# Reading an antibody interface with a cytochrome c domain protein

The target is a Planctomycete-type cytochrome c domain-containing protein from Nonlabens.

Target sequence: MLISCTSTSPDDLVDNTPITTTIKYATDVFPIVESQCLSCHNDNFSSGNNSYSTYAQFRDATENGNVIDRITRNVGDPLLMPQGGQLPQNSIDIILQWQLDGYLEN

Starting antibody Fv, numbered sequentially along each chain: VH: QVQLVQSGAEVKKPGSSVKVSCKASGGTFSTRVVSWVRQAPGQGLEWMGGILPISGLANYAQKFQGRVTITADESTSTAYMELSSLRSEDTAVYYCARRVKDDDGSGMDVWGQGTTVTVSS VL: QSVLTQPPSVSEAPRQRVTISCSGSSSDVSLELVNWYQQLPGKAPKLLIYYDGRRASGVSDRFSGSKSGTSASLAISGLQSEDEADYYCAAPGDPDNPRVFGGGTQLTVL

All structures and changes in binding here come from prediction, not measurement.

## Heavy-chain CDR-H1 and CDR-H2

Q: What does heavy-chain R32K do?

A: The modelled interaction is about unchanged. Arg32 in CDR-H1 hydrogen-bonds to the backbone of target Glu63 and Gly65, where a helix gives way to a loop. Lysine keeps those bonds and adds target Thr62, suggesting that either long, positive side chain suits this spot. The baseline, the best design so far, keeps arginine.

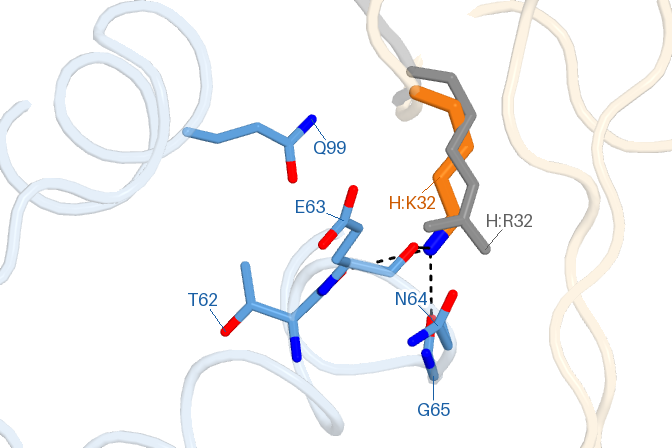
Heavy-chain R32K near target Thr62, Glu63 and Gly65, with the old side chain gray, the new one orange and the target blue. Dashes in these pictures mark polar contacts in a single prediction; the description keeps to bonds found in a majority of the models.

Q: How does heavy-chain L57R fare?

A: It is expected to help. Leu57 in CDR-H2 only grazes target Gln97 and Leu100. Arginine lies against Gln97 and hydrogen-bonds to it and to the backbone of target Ile19, so its reach and polar tip probably explain the gain. This mutant becomes the baseline.

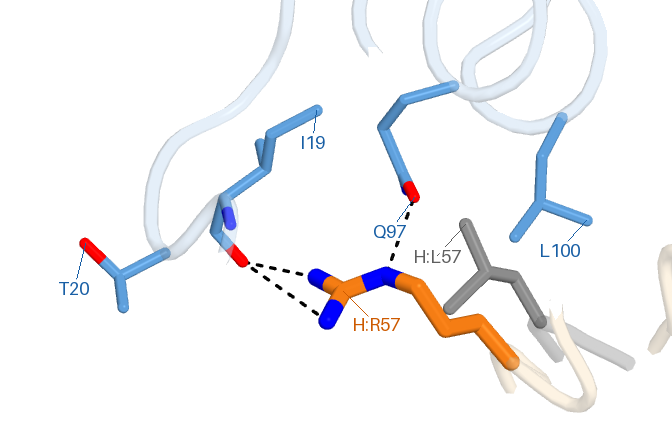
Heavy-chain L57R with target Ile19, Gln97 and Leu100.

Q: And heavy-chain A58T, next door?

A: The calculation disfavors it. Both side chains merely brush target Leu100, but hydrogen bonds disappear from the heavy-chain Val33 backbone to target Gln99 and from heavy-chain Asn59 to the Leu100 backbone. The effect may be indirect. Ala58 stays.

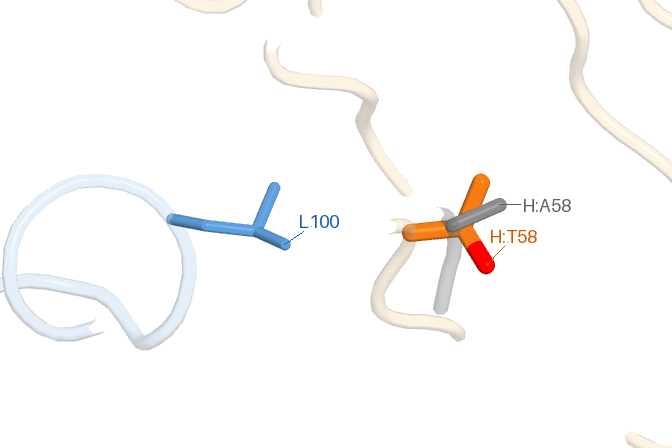
Heavy-chain A58T beside target Leu100.

## Light-chain CDR-L2

Q: What happens with light-chain R54K?

A: Predicted binding holds roughly steady. Lysine preserves the salt bridge from Arg54 to target Asp60, so either positive group seems adequate. The baseline is unchanged.

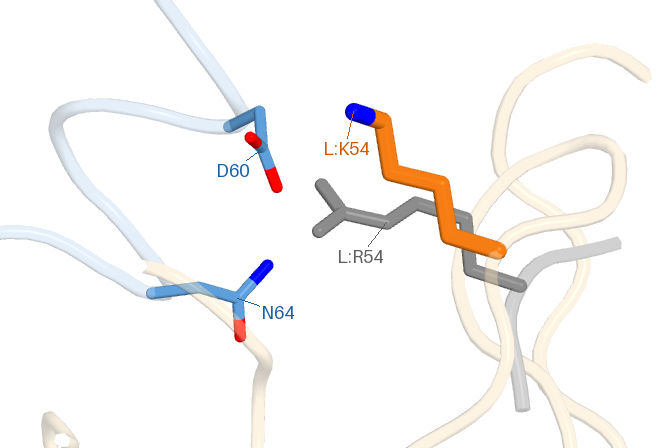
Light-chain R54K with target Asp60 and Asn64.

## CDR-H1 and the light-chain loops

Q: What about heavy-chain R32H?

A: The modelled interaction gets much weaker. Histidine loses arginine's hydrogen bonds to the backbone of target Glu63 and Gly65, and other contacts fade, including that of heavy-chain Arg57 with target Gln97. Shorter than arginine or lysine and usually neutral, it probably cannot serve those carbonyls. Arg32 stays.

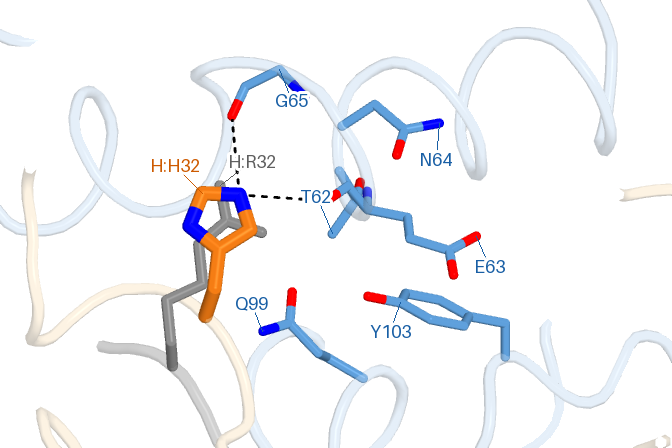
Heavy-chain R32H near target Thr62, Glu63 and Gly65.

Q: How do heavy-chain T31W and light-chain A56M do together?

A: The calculation favors the pair. Thr31 rests against target Ile68 and Thr72, whereas tryptophan spans Thr72 and Leu96, keeping the backbone hydrogen bond to target Gln99. Heavy-chain Arg32 now contacts Ile68 and bonds to the target Thr62 backbone too.

Light-chain position 56 has no consistent target contact before or after. A broad ring covering nonpolar surface is thus the likelier cause, though neither mutation is tested alone. Both join the baseline.

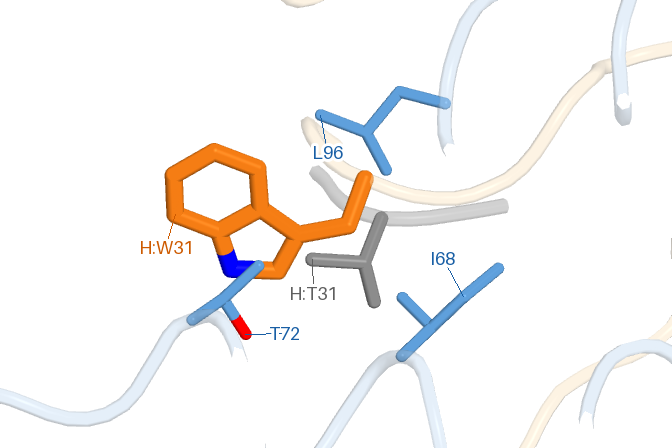
Heavy-chain T31W with target Ile68, Thr72 and Leu96.

Q: What comes of heavy-chain A58T with light-chain D94N and P95S?

A: The modelled interaction gets stronger. Heavy-chain position 58 still just skims target Leu100. In CDR-L3, position 94 stays marginal to target Leu104, while Ser95 gives up proline's closer contact with it. Light-chain Tyr51 gains a hydrogen bond to target Arg59.

Removing a negative charge near an acidic target might help, but the contacts offer no clear explanation, and A58T alone was disfavored earlier. All three mutations are carried forward.

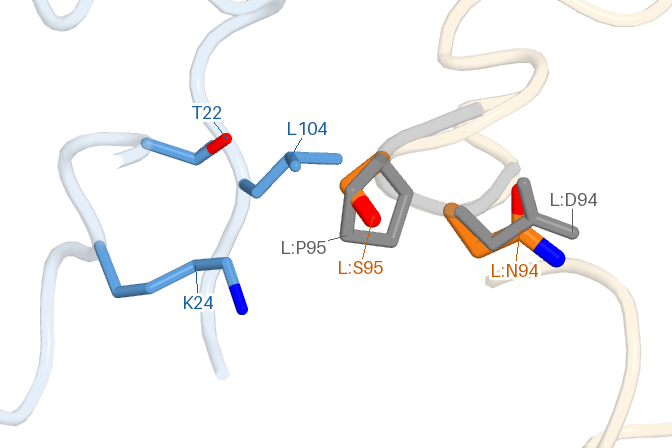
Light-chain D94N and P95S near target Thr22, Lys24 and Leu104.

Q: What is the effect of heavy-chain W31S and R32L?

A: They are expected to hurt. Serine keeps contact with target Leu96 and the backbone bond to Gln99, but loses Thr72. Leucine still meets target Ile68, yet its hydrocarbon side chain cannot bond to the backbone of Thr62, Glu63 or Gly65. Either loss could matter, and the baseline stands.

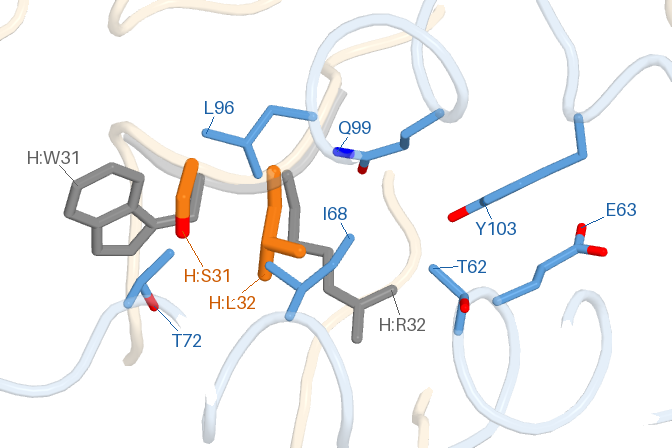
Heavy-chain W31S and R32L with target Thr62, Glu63, Ile68, Thr72 and Leu96.

## CDR-H2, CDR-H3 and their neighbors

Q: Where do heavy-chain I51V and R57K with light-chain S95A lead?

A: The calculation sees little difference. Lys57 keeps the hydrogen bond to the target Ile19 backbone, though it loses arginine's snug contact with that residue. Heavy-chain position 51 remains peripheral to target Leu100, as does light-chain position 95 to target Thr22 and Leu104. A long hydrogen-bond donor at 57 appears sufficient. None is adopted.

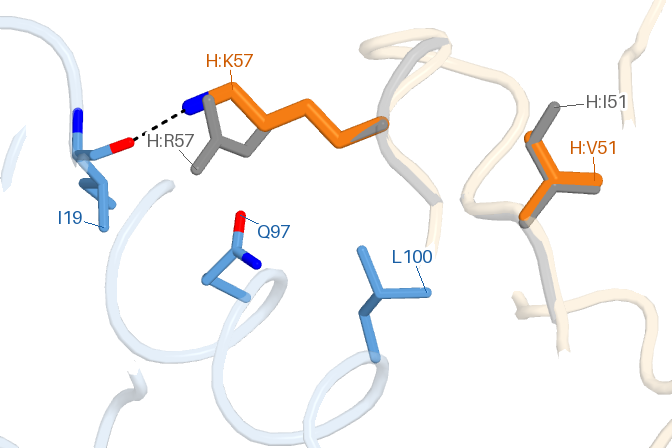
Heavy-chain I51V and R57K with target Ile19, Gln97 and Leu100.

Q: How about heavy-chain R99N and G105L with light-chain Y50G?

A: This mutant is strongly disfavored by the calculation, and its placement on the target is too uncertain to read new contacts. In the baseline, Arg99 in CDR-H3 forms a salt bridge with target Glu63 and a hydrogen bond to Asn64. Framework Tyr50 also leans on Asn64, and Gly105 lies at the fringe of target Asn66. Losing the charge and the ring plausibly costs, but blame cannot be divided. The baseline is kept.

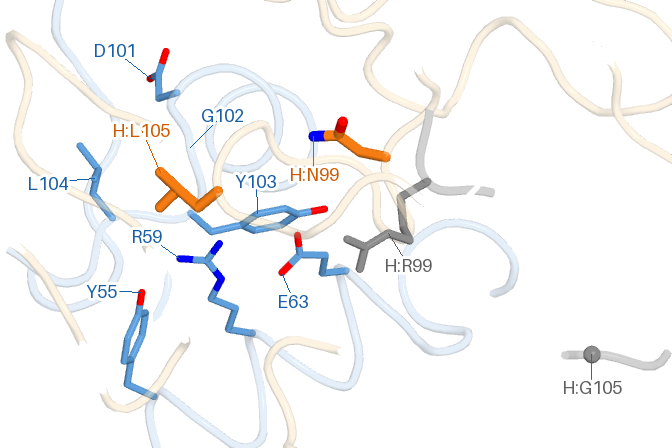
Heavy-chain R99N and G105L laid onto the earlier design's pose, with target Arg59, Glu63 and Tyr103.

Q: What do heavy-chain N59Y and light-chain Y51W do?

A: They are expected to hurt badly, and no reliable binding pose emerges. Asn59 normally sits against target Leu100 and bonds to its backbone. Tyr51 hydrogen-bonds to target Arg59 and Glu63 and contacts Asp60. Both replacements are larger and reposition or remove polar groups, which may spoil the fit. Neither is retained.

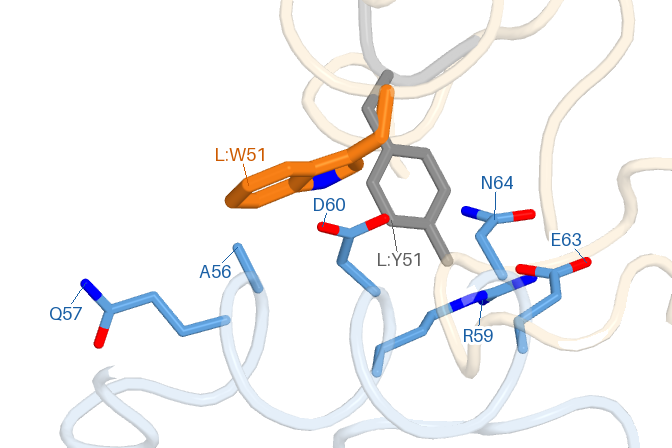
Light-chain Y51W laid onto the earlier design's pose, with target Arg59, Asp60 and Glu63.

Q: And heavy-chain L52F and R57G with light-chain P92Y?

A: Predicted binding is far weaker, again without a trustworthy pose. In the baseline, Leu52 nestles against target Leu96 and Leu100, Arg57 reaches target Ile19, and Pro92 meets target Arg59. Glycine has no side chain to reach with, and the aromatic rings may crowd their sites, though the causes cannot be separated. The baseline stays.

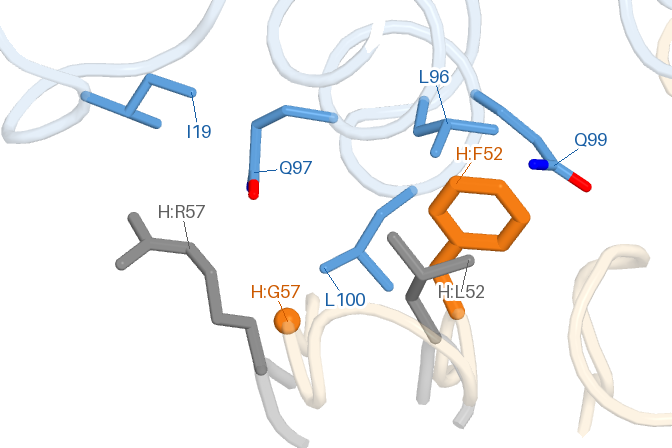
Heavy-chain L52F and R57G laid onto the earlier design's pose, with target Ile19, Leu96 and Leu100.

Q: How does the heavy chain take I51L, T58A and G107D?

A: The modelled interaction gets weaker. Positions 51 and 58 remain only loosely near target Leu100. Asp107 in CDR-H3 makes fuller contact with target Asn64 than glycine does, and heavy-chain Lys101 gains a bond to that residue's backbone. These gains do not explain the decline, although a negative charge near target Glu63 might. The mutant is set aside.

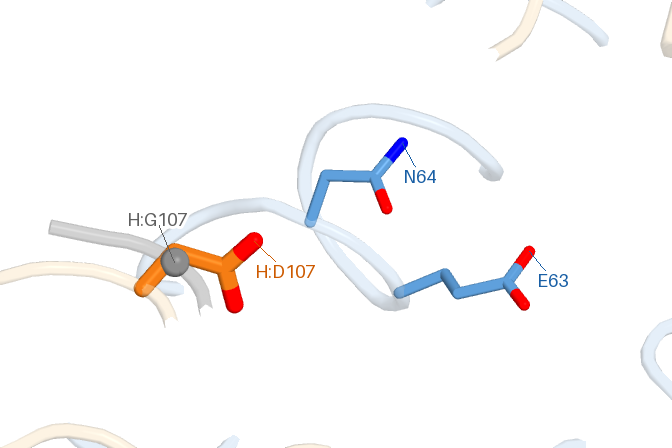
Heavy-chain G107D with target Glu63 and Asn64.

## Around target Gln99 and Leu100

Q: What follows from heavy-chain V33A, G50N and T58L?

A: The calculation heavily disfavors them and cannot place the antibody with confidence. Baseline Val33 fits against target Gln99 and Leu100, while Gly50 and Thr58 only skirt Leu100. Trimming the valine may leave a gap, and enlarging the others may distort CDR-H2. None is carried forward.

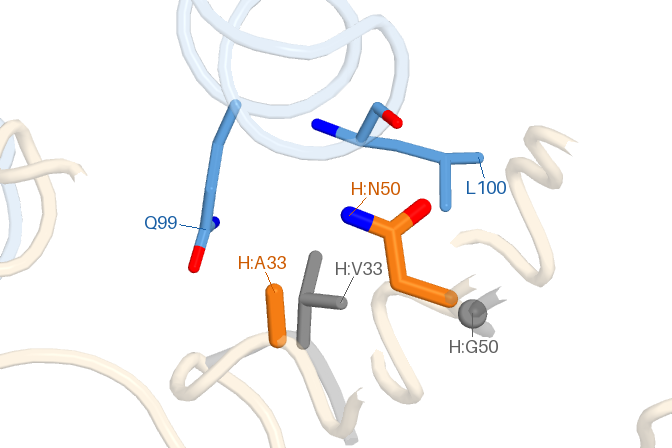
Heavy-chain V33A and G50N laid onto the earlier design's pose, with target Gln99 and Leu100.

Q: What about heavy-chain V33L and G105L?

A: This pair is expected to hurt greatly. Leu33 keeps valine's contacts with target Gln99 and Leu100, while Leu105 loses glycine's faint touch on target Asn66. Heavy-chain Arg57 loses its close fit with target Ile19, and light-chain Arg99 gains a bond to the Gln99 backbone. Such modest shifts hardly explain the drop; strain at either mutated position is possible. The baseline remains.

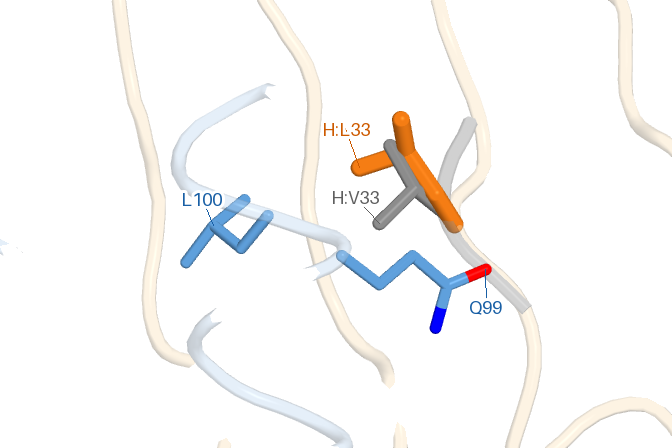
Heavy-chain V33L with target Gln99 and Leu100.

## What this target wants

The best design carries heavy-chain T31W, L57R and A58T with light-chain A56M, D94N and P95S. It is predicted to bind far better than the start, with a confidently modelled interface.

Final sequence: VH: QVQLVQSGAEVKKPGSSVKVSCKASGGTFSWRVVSWVRQAPGQGLEWMGGILPISGRTNYAQKFQGRVTITADESTSTAYMELSSLRSEDTAVYYCARRVKDDDGSGMDVWGQGTTVTVSS VL: QSVLTQPPSVSEAPRQRVTISCSGSSSDVSLELVNWYQQLPGKAPKLLIYYDGRRMSGVSDRFSGSKSGTSASLAISGLQSEDEADYYCAAPGNSDNPRVFGGGTQLTVL

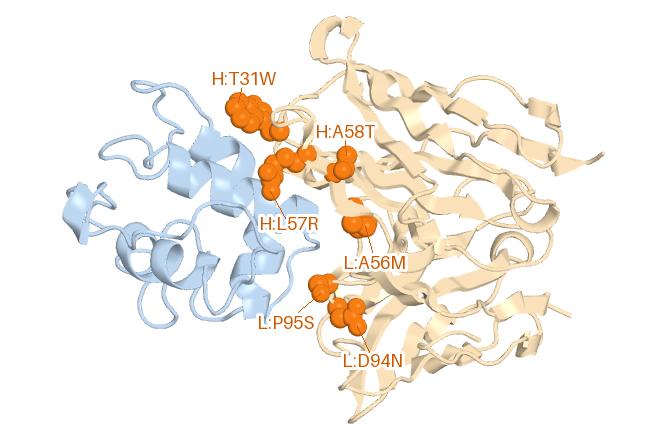
The final complex, with the target pale blue, the antibody pale orange and side chains that differ from the start as orange spheres.

The predictions favor long, positive side chains at heavy-chain 32, facing the backbone of target Thr62, Glu63 and Gly65, at heavy-chain 57, reaching target Ile19, and at light-chain 54, beside target Asp60. Arginine and lysine fare similarly at all three.

On evidence from combined mutations, they also favor heavy-chain Trp31, Val33 and Leu52 as nonpolar cover for target Thr72, Leu96 and Leu100. The same caveat applies to keeping the polar contacts of heavy-chain Asn59 with target Leu100, heavy-chain Arg99 with target Glu63, and light-chain Tyr51 with target Arg59 and Glu63.

They argue against histidine at heavy-chain 32 and, less certainly, against resizing heavy-chain Val33, replacing heavy-chain glycines 50, 105 and 107, or adding larger rings at heavy-chain 52 and 59 or light-chain 51 and 92.